# Designing an antibody against a ferredoxin domain

A tryptophan in a loop is the landmark of this site on a (2Fe-2S) ferredoxin domain-containing protein from Eubacteriales. The binder is an antibody Fv. Nothing here is measured: structures and effects on binding all come from a model.

Target sequence: MRFKCGVRFCGGCNPRYDRGKALEKIKEHFKDRIEFSYAKEDVDYDILLVIGGCTNNCASFSQFNSRLGHITMWSENHIDRIIEELEATLLKES

Starting design: VH: EVQLVESGGVLVKPGGSLKLSCAASGFKFSDYILSWVRQTPEKRLEWVATIESGETGSYYTDDVKGRFTVSRDNARNNLFLQMSHLRSEDTGIYYCSRFKLTGVFEFWGRGTTLTVSS VL: DIQMTQSPTSLSVSVGETVTITCRISENSHKALAWYQQKEGKSPQLLVYAVSNLADGVPSRFSGSGSGTQYSLKINSLQSEDFGNYYCQHATGVLLTFGGGTKVEIK

In silico complex, binder last:
């Protein structure tokens, strides 16, 4: 069963970076190793990826379920950190 | 091996200023988000400040806003905390740590002790 | 503001006993609840993240559980190296809050 990541776009201000492009870079790195999908309340995810537009002005995401909690970004500079932290998570899960 | 070594903690009188340093090794310093966390004499842990990997964003607990400034020198693998208008409640052990985007502190230094007293 | 209440404040226990530490949070944690151990004279170390996931190298006698506003750290068959201070921690975005700590000391 493939590792499932729920994606939540969240922010209280204008994005300072292209969040869709950031998600695509992350998805391209993992290809089929992680299933990324828009978060839904009735799905159990392995982790949530919260993509904010700026500092932590995210709307609620407590309605979504995950066993490993969530990982949050709010800057284009976080793409590489997200990738490294998710890679470490996958390694621990194998 | 990841190492974080804090320094600069001394006795300072109230109202004084001090700069703490954290020397990092064993990882690509410029890629990581870093934080200062302090431990009071009562053994409480308190988050103090966080700085982005790119030196462009910093965040502070309310108690230290306007008095403390976190900064980094990526060329020399150093994290700094510039403190001013020190108060007795700033007394404690100051740790630097790597901050993960999952909201936790994974690696901690050994700490440096600041005492603010008359 | 997030209020975190950690209990008990201290415990005296013997090796081999089972210990439970509780952390109550004024709002739903969103599973961003972690536990740290600090042995005497040492810096804190991550034990548990995302409620129930053990950090690398942490023995299986440690376990985390809970949901919503109440969380627990359990130590089964406590060992002599386990005494020290324990802290829960919650993150809401860039805001980070620690519980008040629990001192676990040998009887």
């Amino acid at each position: 069963m493939r590792f499932k990541c729920g994606v939540r776009f969240c922010g209280g201000c204008n994005p300072r970076y292209d969040r869709g492009k950031a998600l695509e870079k992350i998805k391209e790195h993992f290809k089929d190793r992680i299933e990324f999908s828009y978060a839904k309340e009735d799905v159990d995810y392995d982790i949530l990826l919260v993509i904010g537009g700026c500092t932590n002005n995210c709307a609620s995401f407590s309605q979504f379920n995950s066993r490993l909690g969530h990982i949050t970004m709010w800057s284009e500079n976080h793409i590489d950190r997200i990738i490294e932290e998710l890679e470490a998570t996958l390694l621990k899960e194998s | 091996e990841v190492q974080l070594v804090e320094s600069g903690g001394v006795l300072v009188k109230p109202g004084g200023s001090l700069k703490l340093s954290c020397a990092a090794s064993g990882f690509k310093f410029s890629d990581y988000i870093l934080s200062w966390v302090r431990q009071t004499p009562e053994k409480r842990l308190e988050w103090v400040a966080t700085i982005e990997s790119g030196e462009t964003g910093s965040y502070y607990t309310d108690d230290v806003k306007g008095r403390f400034t976190v900064s980094r020198d990526n060329a020399r693998n150093n994290l700094f905390l510039q403190m001013s208008h020190l108060r007795s409640e700033d007394t404690g052990i100051y740790y630097c740590s790597r901050f993960k985007l999952t909201g936790v502190f994974e690696f901690w230094g050994r700490g440096t002790t600041l005492t603010v007293s008359s | 503001d997030i209020q975190m209440t950690q209990s008990p404040t201290s415990l005296s226990v013997s090796v081999g006993e089972t210990v439970t530490i509780t952390c109550r949070i004024s709002e739903n944690s969103h599973k961003a609840l972690a536990w740290y151990q600090q042995k005497e004279g040492k810096s804190p170390q991550l034990l548990v993240y995302a409620v129930s996931n053990l950090a690398d190298g942490v023995p299986s006698r440690f376990s985390g559980s809970g949901s919503g506003t109440q969380y627990s750290l359990k130590i089964n068959s406590l060992q002599s190296e386990d005494f020290g201070n324990y802290y829960c921690q919650h993150a809401t975005g860039v805001l980070l809050t620690f519980g008040g700590g629990t001192k676990v000391e040998i009887k």

Numbering is sequential along each chain, not by an antibody scheme. Binder residues are marked heavy or light; all others are the target's.

The tryptophan is W74. Initially, heavy L101 in CDR-H3 nestles among I71, W74, H78, R81 and I82, its backbone hydrogen-bonding to E85 and the backbone of T72. The light chain meets the loop from F61 to L68. Each variant is compared with the baseline, the best design so far.

## Heavy Y32→E, Y59→N and L101→T

What happens when heavy Y32→E, Y59→N and L101→T make the interface more polar?

Prediction: A large loss, with no reliable pose. In the baseline, heavy Y32 lies against R81, and heavy Y59 against T55 and W74. All three replacements offer less nonpolar surface, a plausible cause that cannot be assigned to one position.

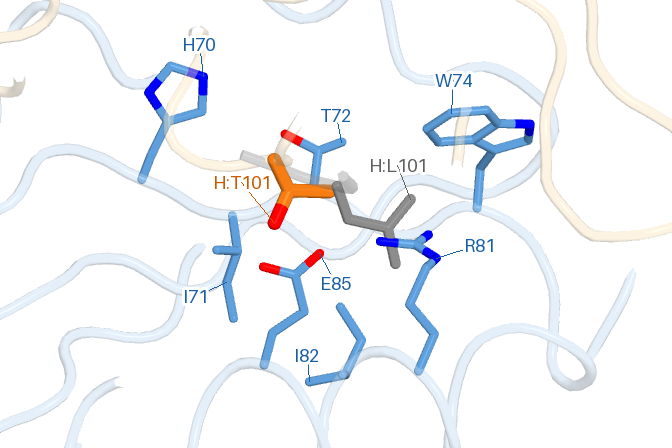
Heavy L101→T near the target's I71, W74 and I82, with the old side chain gray, the new orange and target residues blue. In every panel, a dashed line is a polar contact in that particular model; the text goes by what most predictions agree on, which may be fewer bonds.

## Heavy E52→D, Y59→D and T102→M

How do heavy E52→D, Y59→D and T102→M fare together?

Prediction: They come out ahead and form the new baseline. Where threonine met only I71, heavy M102 also reaches E85 and T89, and its backbone hydrogen-bonds to E85. Heavy D52 keeps the bond to H78 but loses the one to W74, while heavy D59 only grazes T55 and N56. Methionine's flexible reach may help, but the pose shifts and no mutation is isolated.

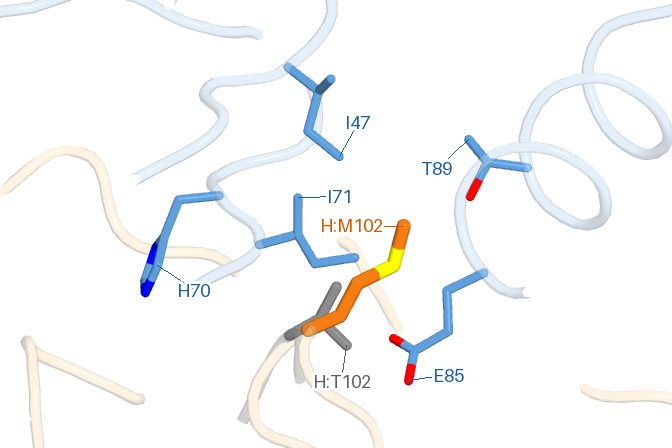
Heavy T102→M beside the target's I71, E85 and T89.

## Heavy K100→V and M102→L, light V51→A

What follows from the aliphatic substitutions heavy K100→V, heavy M102→L and light V51→A?

Prediction: The variant ranks far lower. Heavy V100 still touches E85, but without lysine's charge. Heavy L102 keeps I71 and the backbone bond to E85 but misses T89, and light A51 gives up a faint contact with R67. Lost charge or reach could be responsible.

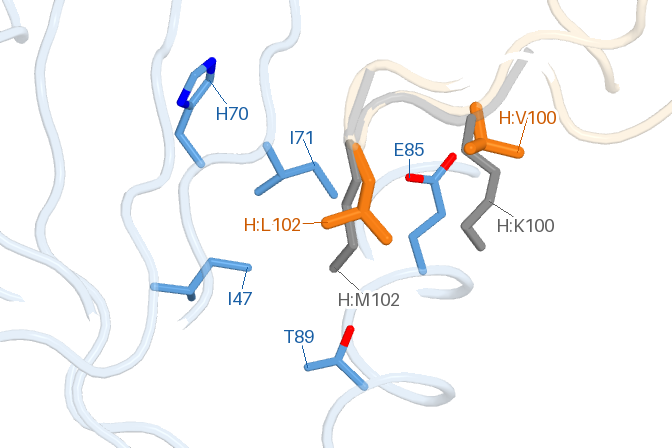
Heavy M102→L and K100→V near the target's I71, E85 and T89.

## Light G93→T

What does light G93→T do in CDR-L3?

Prediction: It is expected to hurt badly, and the model cannot place the antibody confidently. The glycine only skims N56 and H70. Perhaps threonine's branched side chain crowds the interface, or the loop needs glycine's backbone freedom.

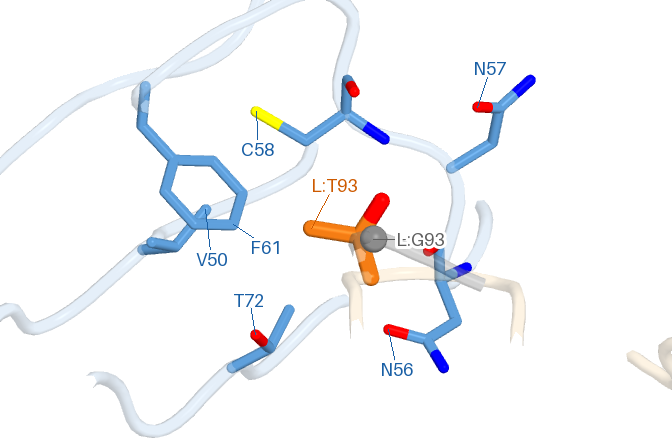
Light G93→T overlaid on the baseline pose, near the target's N56, N57 and F61.

## Heavy D52→G and G54→R, light S29→R

How does the target respond to heavy D52→G, heavy G54→R and light S29→R?

Prediction: The variant falls far behind, its pose uncertain. Glycine removes the side chain bonded to H78, while the arginines replace small residues that brush N77 and S62. The missing bond, added bulk or added charge could each contribute.

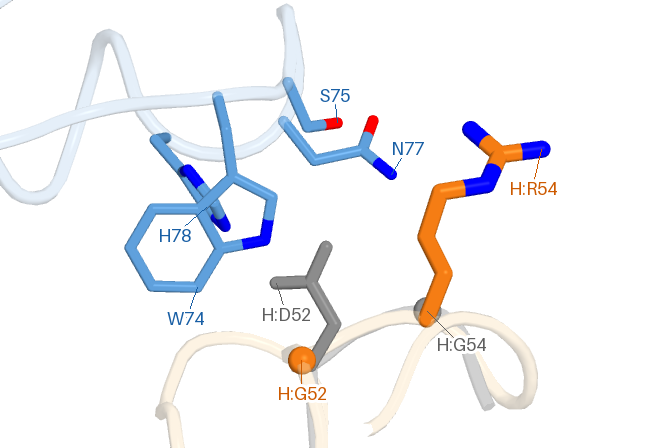
Heavy D52→G and G54→R overlaid on the baseline pose, near the target's N77 and H78.

## Heavy I33→A, D52→E and L101→I

Where do heavy I33→A, D52→E and L101→I leave the design?

Prediction: Far lower, without a dependable pose. Alanine trims heavy I33, which rests against W74 and H78, and isoleucine moves the branch point of the central leucine. Glutamate at heavy 52 bonded to H78 in the starting design, so disturbed packing seems the likelier explanation.

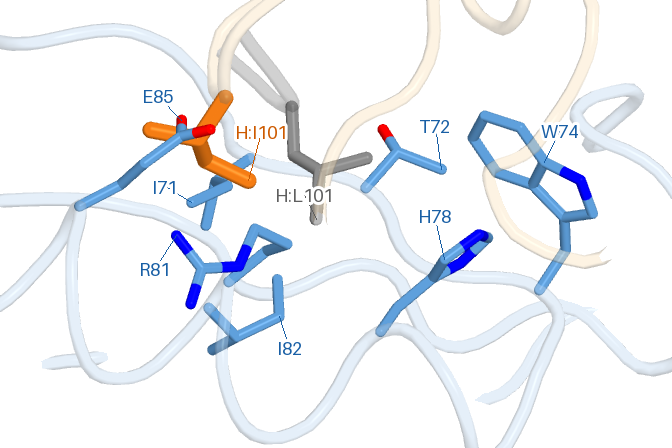
Heavy L101→I overlaid on the baseline pose, among the target's I71, W74 and I82.

## Heavy Y32→I and S53→R, light A50→F

What comes of heavy Y32→I, heavy S53→R and light A50→F?

Prediction: A steep loss, with no convincing placement. Isoleucine cannot reproduce the hydrogen bonds heavy Y32 now makes with R81 and E84. The other mutations add bulk near N77 and against L68, where room may be limited.

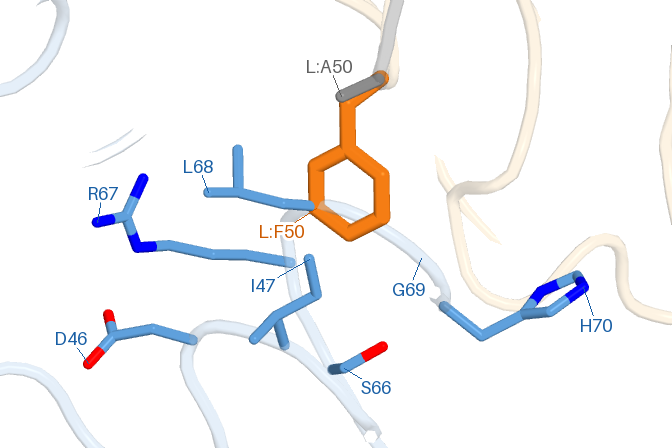
Light A50→F overlaid on the baseline pose, near the target's R67, L68 and G69.

## Heavy K100→V

What does heavy K100→V do alone?

Prediction: It is predicted to diminish binding sharply. Valine still touches E85, but the pose shifts: heavy I33 leaves W74, heavy M102 leaves T89, and light H30 loses a hydrogen bond to N65. Lysine's length or its charge near acidic E85 probably matters, and this mutation could account for the earlier loss involving it.

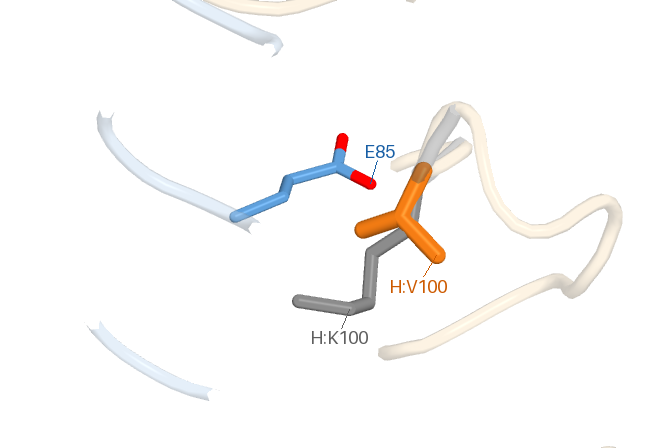
Heavy K100→V beside the target's E85.

## Heavy D59→E, light K31→L and A50→M

How does the design take heavy D59→E, light K31→L and light A50→M?

Prediction: It ranks much lower, and the pose is unresolved. Light K31, lying along F61 and H70, loses its charge, light A50 grows beside L68, and heavy 59 lengthens near T55. Crowding at L68 would fit both enlargements of light A50, though neither is tested alone.

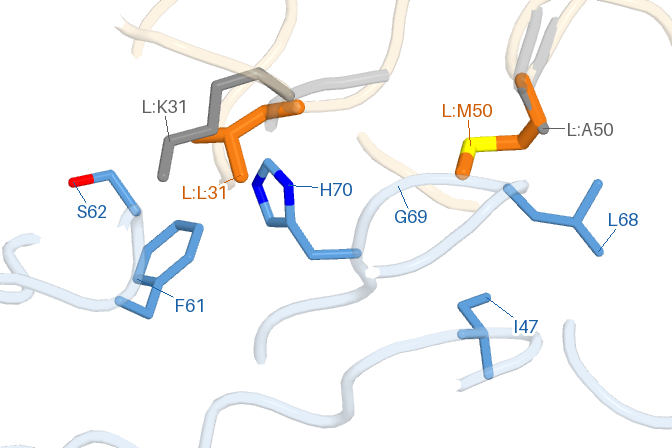
Light K31→L and A50→M overlaid on the baseline pose, near the target's F61, L68 and H70.

## Light Y49→R

What is the effect of the framework mutation light Y49→R?

Prediction: It is predicted to boost binding and joins the baseline. Tyrosine hardly reached K92, whereas arginine hydrogen-bonds to the backbone of L68. A long, flexible donor suits a backbone carbonyl, which plausibly explains the gain. Light T92 and V94 also pick up N57 and T55, while heavy I33 loses W74 and heavy M102 loses T89.

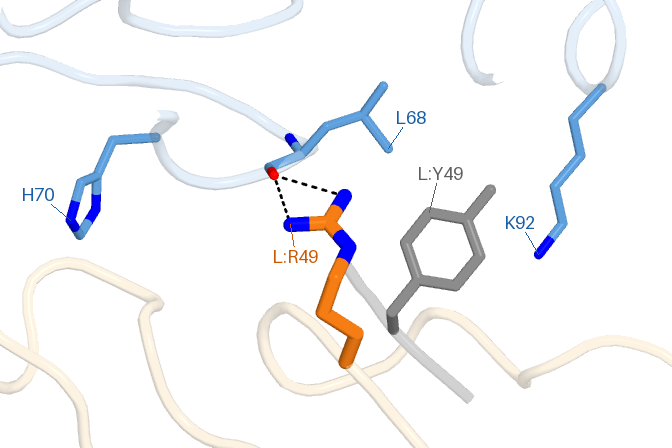
Light Y49→R near the target's L68, H70 and K92.

## Heavy F99→S

How does heavy F99→S affect the design?

Prediction: A large loss, leaving no trustworthy pose. The phenylalanine's slight contact with W74 does not explain this. Its ring may instead support the shape of CDR-H3.

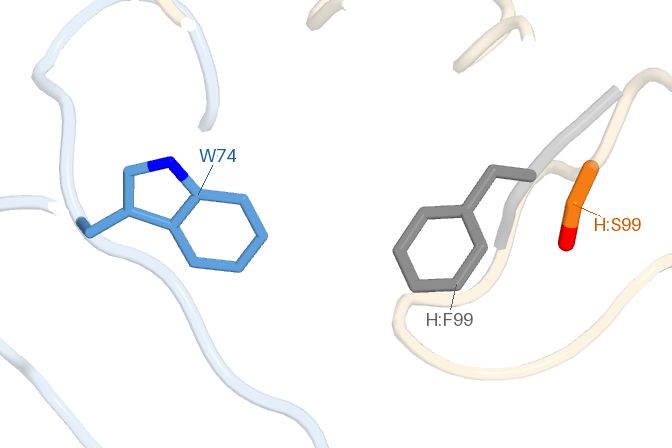
Heavy F99→S overlaid on the baseline pose, near the target's W74.

## Heavy D52→E and M102→R, light V94→I

What results from lengthening side chains with heavy D52→E, heavy M102→R and light V94→I?

Prediction: The variant lands far behind, with no settled pose. Heavy D52 already reaches H78, and light V94 fits against T55 and W74. Arginine could pair with E85, but it also brings charge to methionine's place beside nonpolar I71. That mismatch is one possible cause.

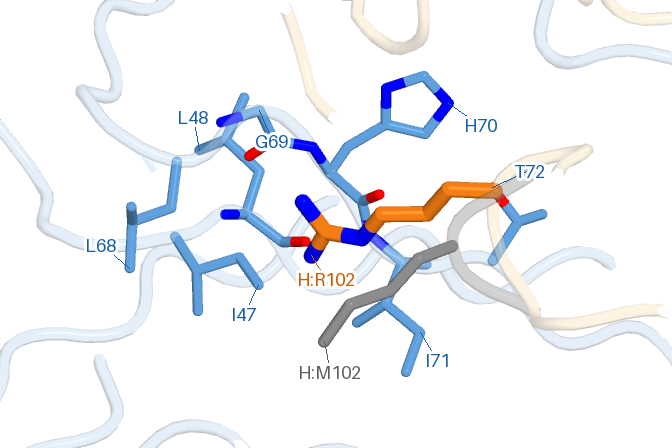
Heavy M102→R overlaid on the baseline pose, near the target's I47, H70 and I71.

## Heavy D52→F

What happens when heavy D52→F puts a ring beside H78?

Prediction: It is expected to hurt greatly, and the placement becomes unreliable. Aspartate and glutamate both hydrogen-bond to H78 from here. Phenylalanine cannot, and its bulk may crowd the histidine.

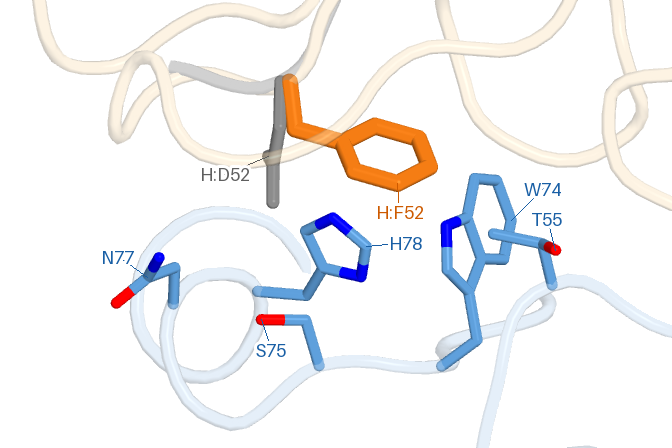
Heavy D52→F overlaid on the baseline pose, near the target's W74 and H78.

## Heavy L101→A, light K31→S and N53→Y

How do heavy L101→A, light K31→S and light N53→Y compare with the baseline?

Prediction: They rank far lower, yielding no credible pose. Both light residues now sit only loosely against the S66 to G69 stretch. Alanine removes most of the side chain lodged among I71, W74 and I82, making it the likeliest cause, though it is not isolated.

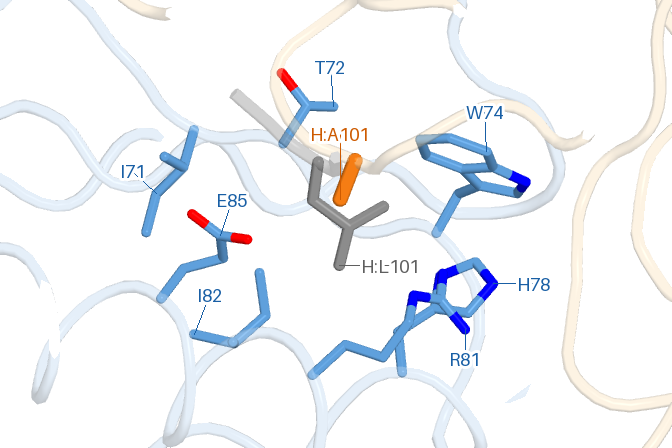
Heavy L101→A among the target's I71, W74 and I82.

## Heavy S53→P and D59→Y, light L95→Y

What do heavy S53→P, heavy D59→Y and light L95→Y bring?

Prediction: A gain, and all three enter the baseline. Heavy D59 had come to hydrogen-bond with T55; the restored tyrosine lies against T55 and W74 and hydrogen-bonds to W74. Heavy P53 drops serine's faint contact with N77, which heavy T56 now meets, and light Y95 grazes T55 instead of N57. Covering W74 is a plausible benefit, but the credit cannot be divided.

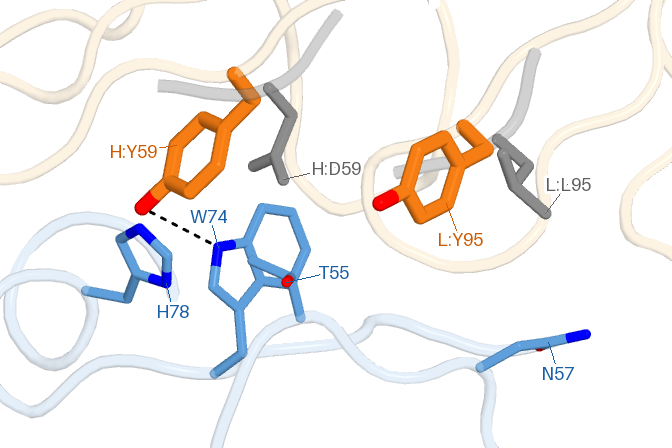
Heavy D59→Y and light L95→Y near the target's T55, N57 and W74.

## Heavy P53→S, light H30→G and V94→G

What is the outcome of heavy P53→S, light H30→G and light V94→G?

Prediction: A severe loss, with the pose in doubt. The glycines remove light H30's hydrogen bond to the S62 backbone and light V94's contact with T55 and W74. Earlier baselines tolerated serine at heavy 53, so the glycines are the stronger suspects.

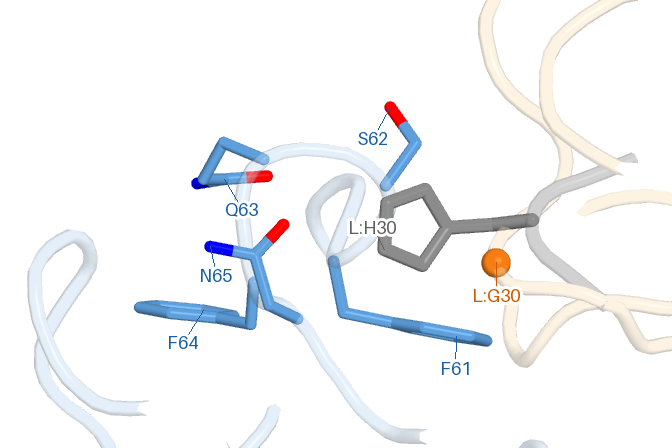
Light H30→G overlaid on the baseline pose, near the target's F61 and S62.

## What this target wants

The best design carries heavy E52→D, S53→P and T102→M with light Y49→R and L95→Y, while heavy 59 is tyrosine again. It ranks far higher than the start, and its predicted interface is confident.

Final design: VH: EVQLVESGGVLVKPGGSLKLSCAASGFKFSDYILSWVRQTPEKRLEWVATIDPGETGSYYTDDVKGRFTVSRDNARNNLFLQMSHLRSEDTGIYYCSRFKLMGVFEFWGRGTTLTVSS VL: DIQMTQSPTSLSVSVGETVTITCRISENSHKALAWYQQKEGKSPQLLVRAVSNLADGVPSRFSGSGSGTQYSLKINSLQSEDFGNYYCQHATGVYLTFGGGTKVEIK

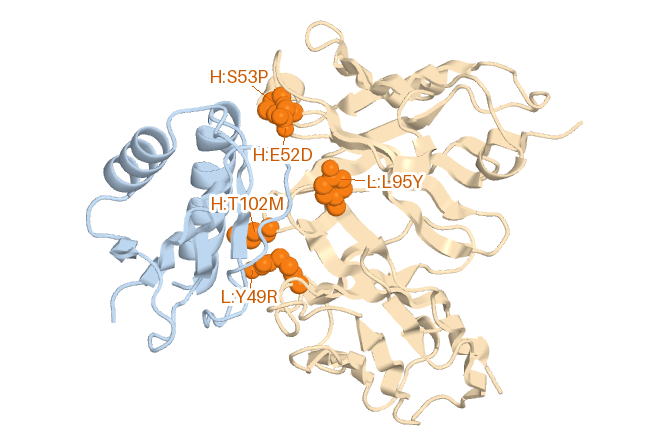
The final complex, with the target pale blue, the binder pale orange and side chains that differ from the start as orange spheres.

At the center, the predictions favor leucine at heavy 101 among I71, W74 and I82, flanked by lysine at heavy 100 near E85 and methionine at heavy 102 against I71. Around it, they favor an acidic hydrogen-bond partner for H78 at heavy 52, tyrosine at heavy 59 and valine at light 94 against T55 and W74, and heavy Y32 beside R81.

Along the target's loop, the favored light residues are R49 and H30, donors to the backbone at L68 and S62, and a small side chain at light 50. Light D56 adds a salt bridge to K92.

The clearest things to avoid, each a large predicted loss alone, are heavy K100→V, F99→S and D52→F, and light G93→T. Replacing heavy L101 or enlarging light A50 also looks unfavorable, though only in combinations. Even residues with little target contact, such as heavy F99 and light G93, appear worth preserving.